# Side-chain replacements in a nanobody against an Immunity 53 family protein

Target, an Immunity 53 family protein from Xanthomonadaceae (possibly one domain of it): MDTAISLLQKWYARHCDEDWEHSYGINIDTLDNPGWILTVDLADTEFSELLLPRNRLDRSEADWVQSEISGRRYIACGGVLNLEEMVLQFLIFVGEPGVDTFIKPKSEL

Starting binder, a nanobody (VHH) of 115 residues: QLQLVESGGGLVQAGGSMRLSCAASRNIEYMTPGWHRQAPGKQRELVAKIALAATYYADSVKGRFTISRDNTKNTVYLQMNSLKVEDTAVYYCAAIEALLLLTYWGQGTQVTVSS

This is the structural model for those sequences.
């Protein structure tokens, strides 16, 4: 059974081609807000021309996520407990195999 | 709220082709639409999905099925060629909204492939 981190590792491993990983990568860091930032370089990948307008969900002052794709980079931010959610959202946008098990079904009406 | 409505199902002979359509009630450009199917007595399985720039196909349909979308019409398609009896199932349109970590589902359309 995969975790969000194991899936992120698989995505990273598939994009290490003796070239990309020497100039680009993934960064996870903390924010002064407080919170987390996740940055993934998309240059020279199959996603290099993607655009994603800034999108944001605020559930409370401490529980929020935001992401965008611009400048050939995926950039996500979130609150102190939102890191796993941010990683999963990235994996959904890039279509990572195995991520669907983390997604809850909406009621069919 | 998002509604997904499938159309295009029906009866087809083995070896034939069929195109399913899924109309969305709002813009789904930044979502991940897809198709699942459920055969009698089996669990629902992913058939295909189209993320922002990547597509996925189940091994059983690779080379025969093609997923596509038209964002100006908020519509997702599944072109099914070289149909086999084992493709008989109810086909469900789905769309993943990454911000909410949720999948929206349509009501399904029956596809029956006769020998």
């Amino acid at each position: 059974m995969d975790t969000a981190i194991s899936l992120l590792q698989k995505w990273y491993a598939r994009h290490c081609d003796e070239d990309w990983e020497h100039s680009y990568g993934i960064n996870i860091d903390t924010l002064d807000n407080p919170g987390w930032i996740l940055t993934v370089d998309l240059a020279d990948t199959e996603f290099s021309e993607l655009l994603l307008p800034r999108n944001r969900l605020d559930r409370s002052e401490a529980d929020w996520v935001q992401s965008e794709i611009s400048g050939r980079r995926y950039i996500a931010c979130g609150g102190v407990l939102n890191l796993e959610e941010m990683v999963l959202q990235f994996l959904i946008f890039v279509g990572e195999p195995g991520v669907d098990t983390f997604i809850k079904p909406k009621s069919e009406l | 709220q998002l509604q997904l409505v499938e159309s295009g199902g029906g009866l087809v002979q083995a070896g034939g082709s069929m195109r399913l359509s899924c109309a969305a009630s709002r813009n789904i450009e930044y979502m991940t639409p897809g198709w699942h199917r459920q055969a009698p007595g089996k669990q629902r399985e992913l058939v295909a999905k189209i993320a922002l720039a990547a597509t996925y196909y189940a091994d059983s349909v690779k080379g025969r099925f093609t997923i596509s979308r038209d964002n100006t019409k908020n519509t997702v398609y599944l072109q099914m060629n070289s149909l086999k009896v084992e493709d008989t199932a109810v086909y469900y349109c789905a769309a993943i909204e990454a911000l909410l970590l949720l999948t929206y589902w349509g009501q399904g359309t029956q596809v029956t492939v006769s020998s």

The site on the target included a loop carrying F47, L50, L52 and P53, a strand running from N55 to L57, a helix presenting L88, Q89, I92 and F93, and a segment near the C-terminus around I103 to K106. Residues are numbered sequentially along each chain, without an antibody numbering scheme.

All structures and outcomes here were predicted computationally, and none was tested by experiment. At each step, a script made one or more replacements in the best design so far, called the parent.

## 1. Y30M

For the Y30M variant, the predicted binding affinity declined. Binder Y30, in CDR1, had rested against target L52 and P53, whereas methionine only grazed these residues and target F93. A flat ring probably covered this leucine and proline surface better than a flexible chain could. The parent kept Y30.

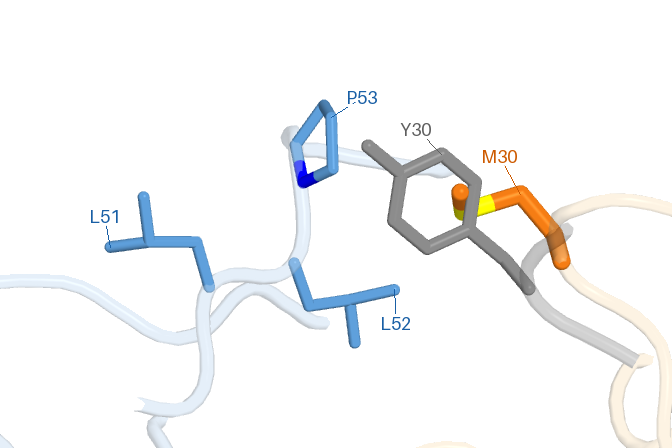
Y30M beside target L51, L52 and P53, with the old side chain in gray, the new one in orange and target residues in blue. The close-ups each come from a single predicted structure, whose polar contacts are dashed; the text counts only contacts that most of the models share.

## 2. A98H

Variant A98H had a lower predicted affinity for the target than the parent. Binder A98, in CDR3, had sat against Q89, I92 and F93 of the target helix, with a hydrogen bond from its backbone to Q89. Histidine reached target L52 and hydrogen-bonded to target S67, but lost the bond to Q89. The backbone bond between binder L52 and target F93 also disappeared, as did the contact of binder I96 with target I92. The bulkier residue may have disturbed the fit along the helix, and alanine stayed.

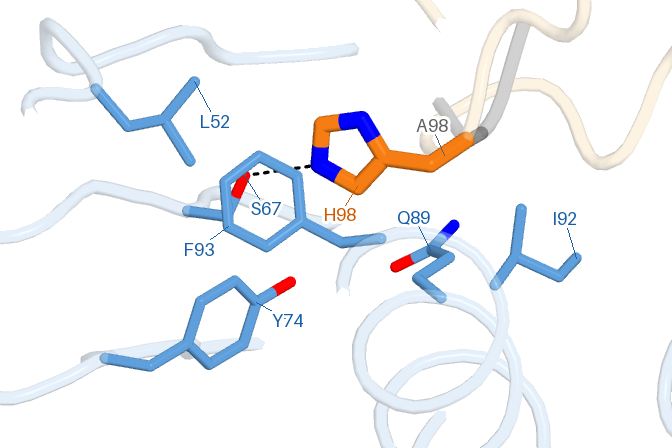
A98H among target L52, S67, Q89, I92 and F93.

## 3. Y104F

The predicted affinity conferred by Y104F roughly equaled that of the parent. Either ring at this CDR3 position lay against target K106, suggesting that the tyrosine hydroxyl added little. The backbone bond between binder L52 and target F93 was lost without evident cost. The replacement was not carried forward.

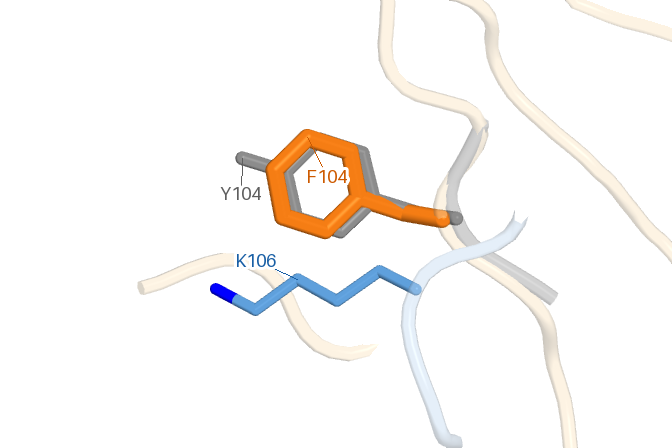
Y104F next to target K106.

## 4. A53Y/L99D

The A53Y/L99D variant was predicted to be a far worse binder than the parent. In the parent, A53 of CDR2 touched target F47, while L99 of CDR3 lay across target N55, R56 and L57. The variant could not be placed reliably, so its contacts were unknown. Burying a charged aspartate or crowding target F47 with a tyrosine could each have been costly, but the effects were not separated. Both replacements were discarded.

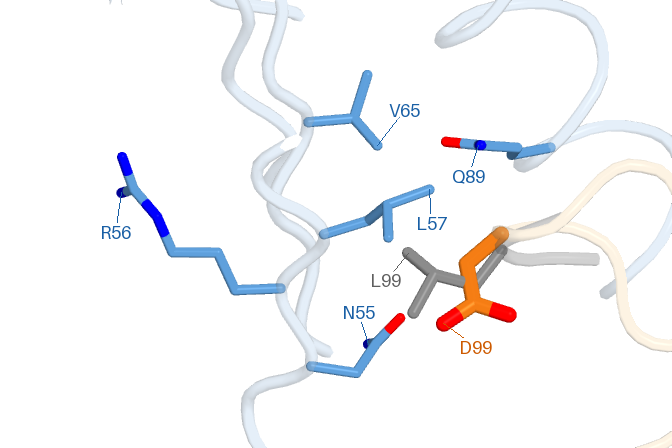
L99D, with the variant laid onto the parent's pose, near target N55, R56, L57, V65 and Q89.

## 5. L101S

With L101S, the computed binding affinity fell sharply. Binder L101, in CDR3, had leaned on target L88 while its backbone hydrogen-bonded to that of target K104. No dependable binding arrangement emerged for the serine variant. A small polar side chain probably could not replace leucine's hydrophobic fit against the helix, and L101 was retained.

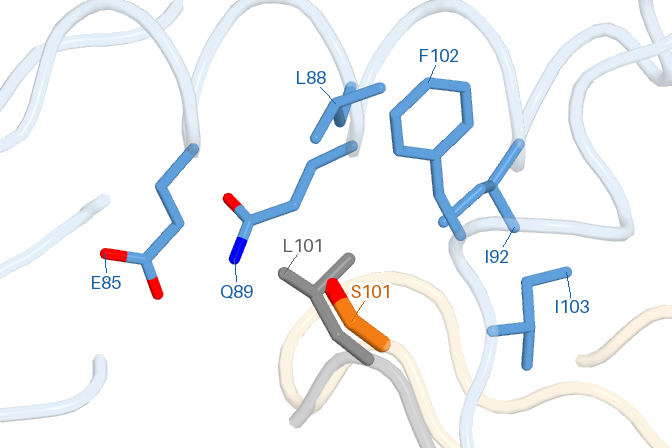
L101S with target E85, L88, Q89, I92, F102 and I103.

## 6. L52M

Variant L52M was similar to the parent in predicted affinity. Methionine at this CDR2 position met target L50 and F93 as leucine had, though without the backbone bond to F93. Binder A98 lost its bond to target Q89 and its contact with F93, and binder L99 came away from target R56. These losses appeared to matter little, and the parent was unchanged.

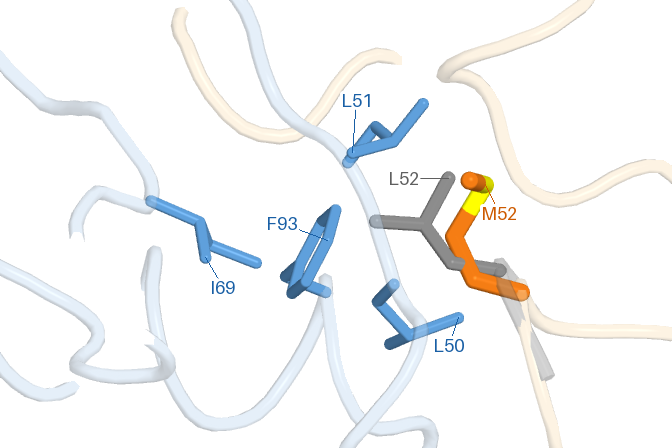
Binder replacement L52M near target L50, L51, I69 and F93.

## 7. L99F

The modelled affinity conferred by L99F exceeded that of the parent. Phenylalanine preserved leucine's contacts with target N55, R56 and L57 and its backbone hydrogen bond to target Q89. It also packed against target V65, Q66, S67 and Q89, so the broad ring probably filled the space between strands and helix more completely.

Elsewhere, binder Y30 gained contact with target L51. Binder I96 left target I92, and the backbone bonds from binder L52 to target F93 and from binder A98 to target Q89 were lost. The L99F variant became the parent.

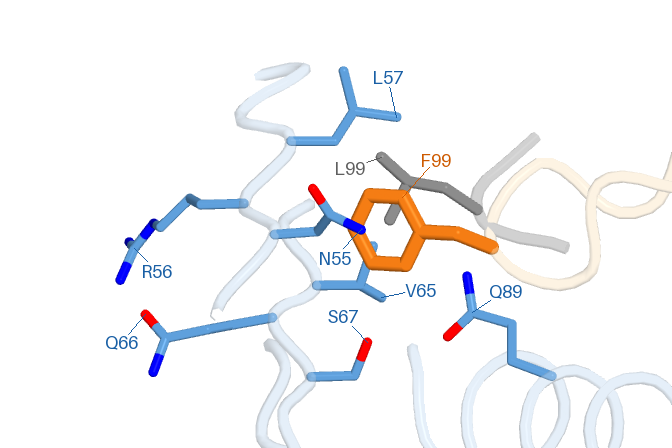
L99F with target N55 to L57, V65 to S67 and Q89.

## 8. L102T

The L102T variant was predicted to be about as good a binder as the parent. Binder L102, in CDR3, had only brushed target I103, K104 and P105. Threonine formed hydrogen bonds to the backbone of target K104 and K106. Such bonds replace ones made with water, which may explain why they brought no net gain. The parent kept leucine.

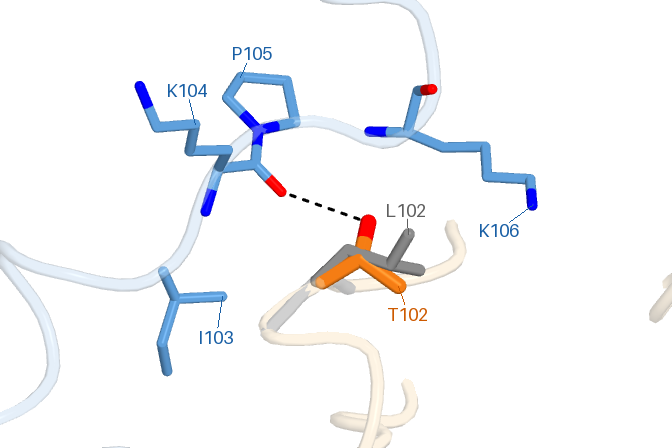
L102T alongside target I103, K104, P105 and K106.

## 9. Y30I

For Y30I, the expected binding affinity dropped. Binder Y30 now spanned target L51, L52 and P53, but isoleucine reached only L52 of that loop. As with methionine, hydrophobicity alone seemed insufficient without the breadth of the ring. Tyrosine stayed.

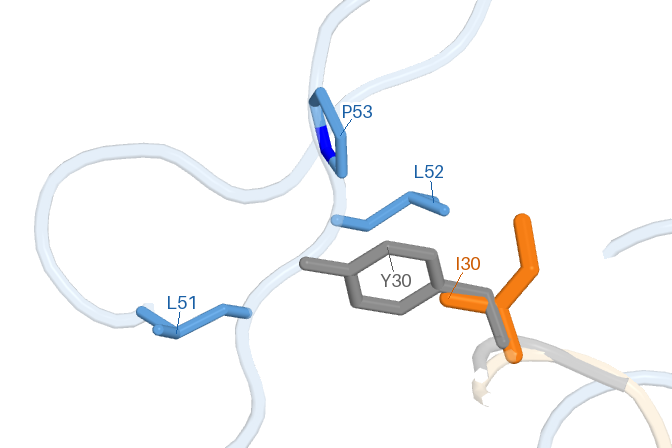
Y30I at the target loop residues L51, L52 and P53.

## 10. L100I/L102D

Variant L100I/L102D showed much the same computed affinity as the parent. In CDR3, L100 had skimmed target L57, and isoleucine made no lasting contact. Binder D102 replaced leucine's glancing contacts with packing and a salt bridge to target K104. Framework residue W105 of the binder also met target K106, but binder T103 lost its backbone bond with target K104. The gains and losses may have cancelled, or each may have been small. Neither replacement was kept.

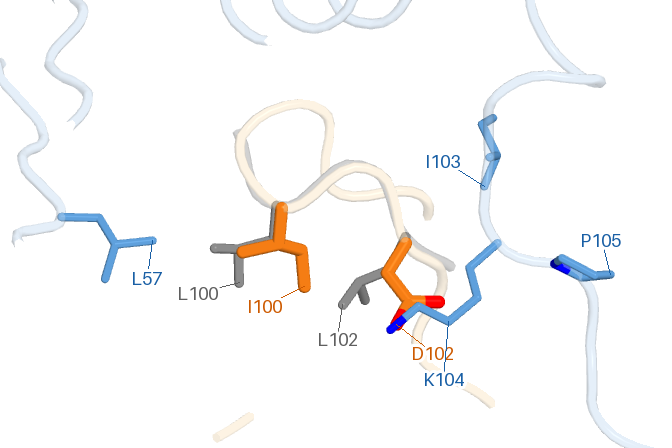
L100I/L102D with target L57, I103, K104 and P105.

## 11. L101Y

The predicted affinity conferred by L101Y trailed far behind that of the parent. Binder L101 had nestled against target L88 and Q89 while pairing its backbone with target K104. With tyrosine, no trustworthy pose was found. Taken with the serine result, this suggested a space suited to a medium-sized nonpolar side chain, with serine too small and polar and tyrosine too bulky. Leucine remained.

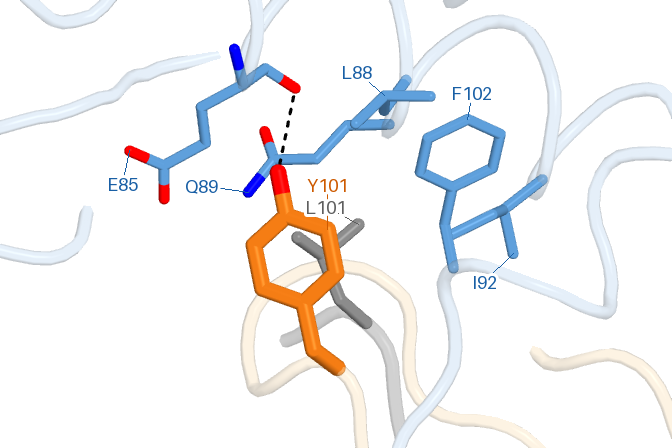
L101Y among target E85, L88, Q89, I92 and F102.

## 12. E97D/L102T

The E97D/L102T variant was modelled as a worse binder than the parent. Neither glutamate nor aspartate at CDR3 position 97 held a steady target contact, and T102 lay against target K106 without the hydrogen bonds seen in step 8. Binder A53 and A54 gained contacts with target L50 and F47, respectively, while binder Y30, A53 and F99 lost theirs with target L51, E46 and Q66.

Since L102T alone had been neutral in the same parent, the decline pointed to E97D or to the combination. The shorter acid may have altered the shape of CDR3. The pair was dropped.

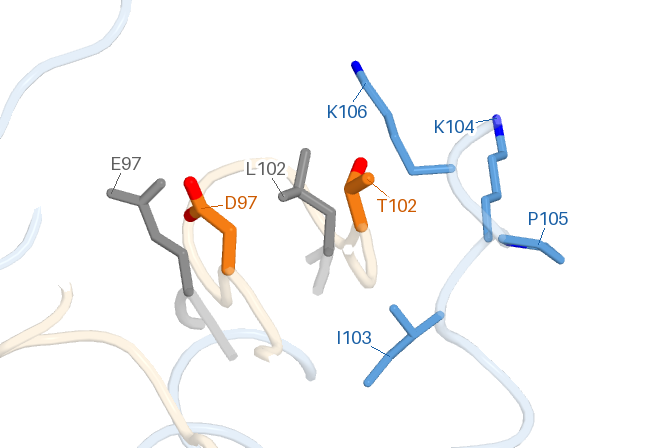
E97D/L102T with target I103 to K106.

## 13. T103P

For the T103P variant, the predicted binding affinity declined steeply. Binder T103, in CDR3, had paired its backbone with that of target K104. Proline touched target I103 but lost this pairing, and the bond from binder L101 to target K104 went too. Proline lacks an amide hydrogen and restricts the backbone, which probably disrupted the alignment of the chains.

Binder Y30 also left target L51, and binder A53 left target E46. New contacts from binder K49 to target G95 and D100, and from binder A51 to target V94, did not compensate. The parent stood.

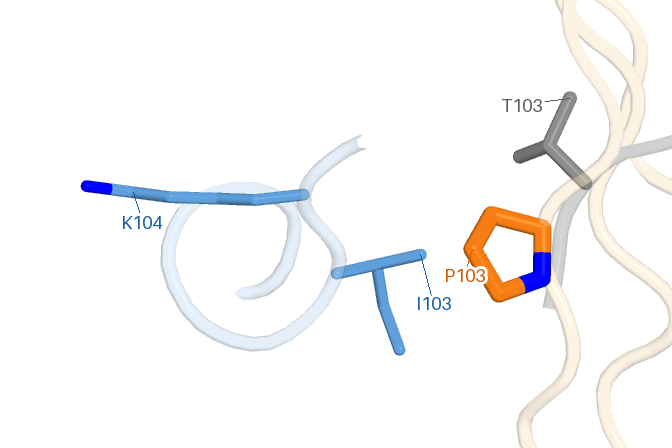
T103P beside target I103 and K104.

## 14. A53V/T103V

Variant A53V/T103V had a higher predicted affinity than the parent. In CDR2, V53 kept alanine's contacts with target E46 and F47 and added target L50. In CDR3, V103 kept the backbone bond with target K104, added one with K106, and packed against target I103 and P105. Binder L102 also settled against target K104.

Valine resembles threonine in shape and favors an extended backbone, but its wholly nonpolar side chain may have better suited the neighboring isoleucine and proline. Both positions gained contacts, and neither replacement was tested alone, so the credit could not be divided. This variant became the parent.

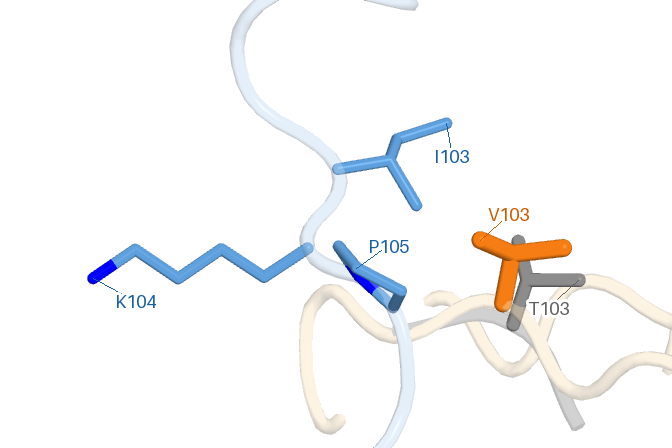
T103V beside target I103, K104 and P105.

## 15. L52A

The computed affinity conferred by L52A surpassed that of the parent. Binder L52 had touched target L50 and F93, whereas alanine touched only L50. The contacts did not explain the gain, although a smaller residue might have let CDR2 sit more comfortably. L52A was carried forward, joining A53V, L99F and T103V.

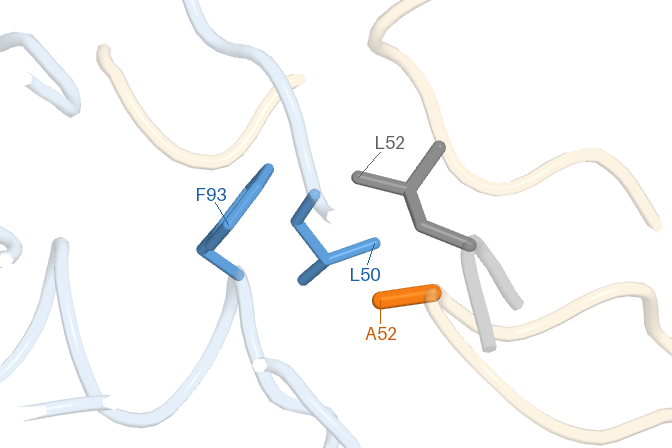
Binder replacement L52A near target L50 and F93.

## 16. Y30V

The Y30V variant was expected to bind the target less well than the parent. Valine retained contact with target L52 but gave up tyrosine's contacts with target L51 and P53. It thus behaved like isoleucine, supporting the inference that this loop called for a broad side chain. Y30 was kept.

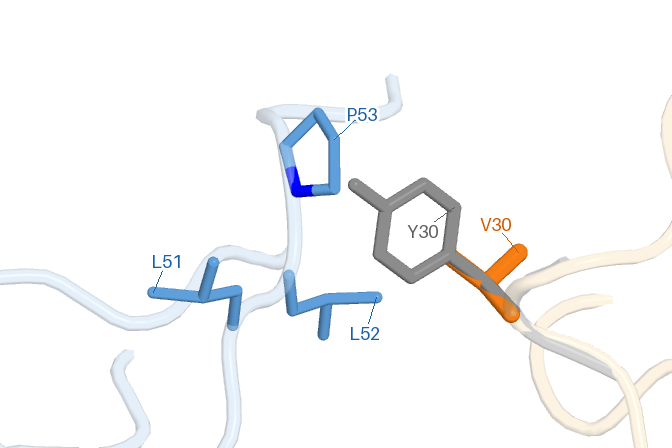
Y30V facing target L51, L52 and P53.

## 17. F99L

With F99L, which restored the starting residue, the modelled affinity fell greatly. Leucine held target N55, R56's neighbors L57 and V65, and the backbone bond to Q89, but no longer packed against target R56, Q66, S67 or Q89. Binder L100 gained contact with target L57, while binder L101 lost target I92. In agreement with step 7, the ring's wider coverage appeared important, and F99 stayed.

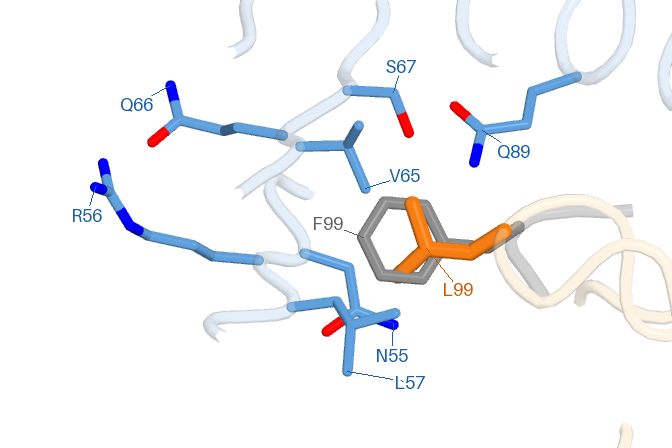
F99L among target N55 to L57, V65 to S67 and Q89.

## 18. F99S

Variant F99S was far lower in predicted affinity than the parent. Serine preserved the backbone hydrogen bond to target Q89 but lost all of phenylalanine's packing against the strands and helix. The bond alone was apparently not enough, which implied that much of this position's value lay in its side chain. The replacement was rejected.

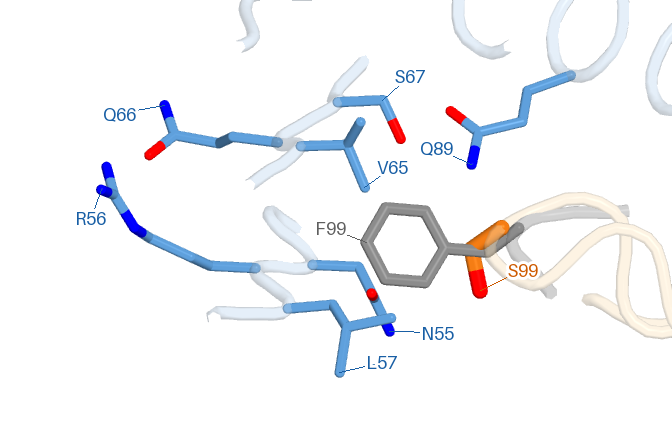
F99S with target N55 to L57, V65 to S67 and Q89.

## 19. Y104A

The predicted affinity conferred by Y104A fell far short of the parent's. Alanine still touched target K106, as tyrosine had, and the backbone of binder L2 gained a hydrogen bond to that lysine, while binder L101 lost contact with target I92. These changes did not fully explain so large a drop. Since phenylalanine had been tolerated, an aromatic ring may have covered more of the lysine's hydrocarbon chain or supported CDR3 itself. The parent kept Y104.

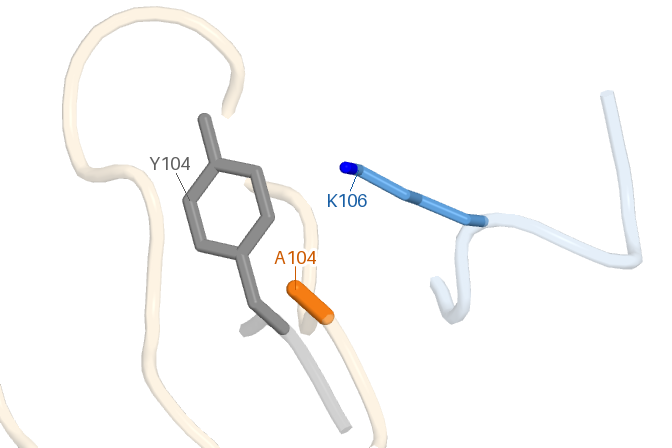
Y104A next to target K106.

## The resulting design and what the target wants

The best design carried L52A/A53V/L99F/T103V. It was predicted to bind far better than the starting nanobody, and its interface was modelled with confidence.

Final sequence: QLQLVESGGGLVQAGGSMRLSCAASRNIEYMTPGWHRQAPGKQRELVAKIAAVATYYADSVKGRFTISRDNTKNTVYLQMNSLKVEDTAVYYCAAIEAFLLLVYWGQGTQVTVSS

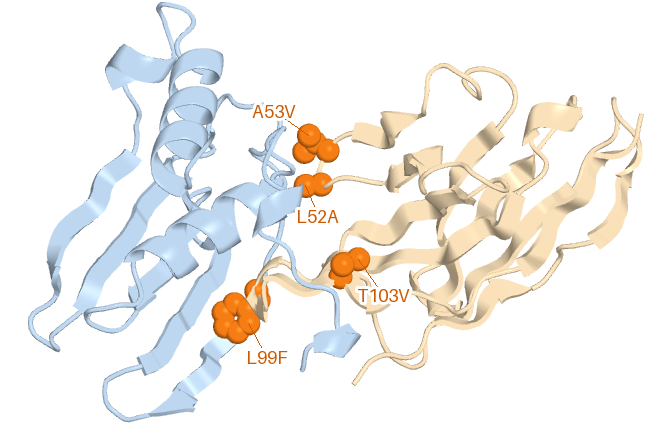
The whole final complex, with the target in pale blue, the binder in pale orange and the side chains of L52A/A53V/L99F/T103V as orange spheres.

The predictions favored an interface carried mainly by CDR3, combining nonpolar packing with backbone pairing. Binder position 99 did best with phenylalanine spread over target N55 to L57, V65 to S67 and Q89. Position 101 favored leucine against target L88, Q89 and I92, and position 98 preferred alanine to histidine against the same helix. Position 103 needed a backbone able to pair with the target around K104 and K106, and position 104 favored an aromatic ring beside target K106.

Around this core, the predictions favored tyrosine at binder position 30, across target L51 to P53, and a small alanine at binder position 52. Valines at binder positions 53 and 103 helped when introduced together. Binder positions 100 and 102 appeared more permissive, and variants with new hydrogen bonds or a salt bridge from position 102 showed no net gain.

The binder changes to avoid, by these predictions, were a smaller residue at 99, serine or tyrosine at 101, proline at 103, and loss of the ring at 30 or 104. Shortening binder E97 also warranted caution, even though it made no steady contact with the target.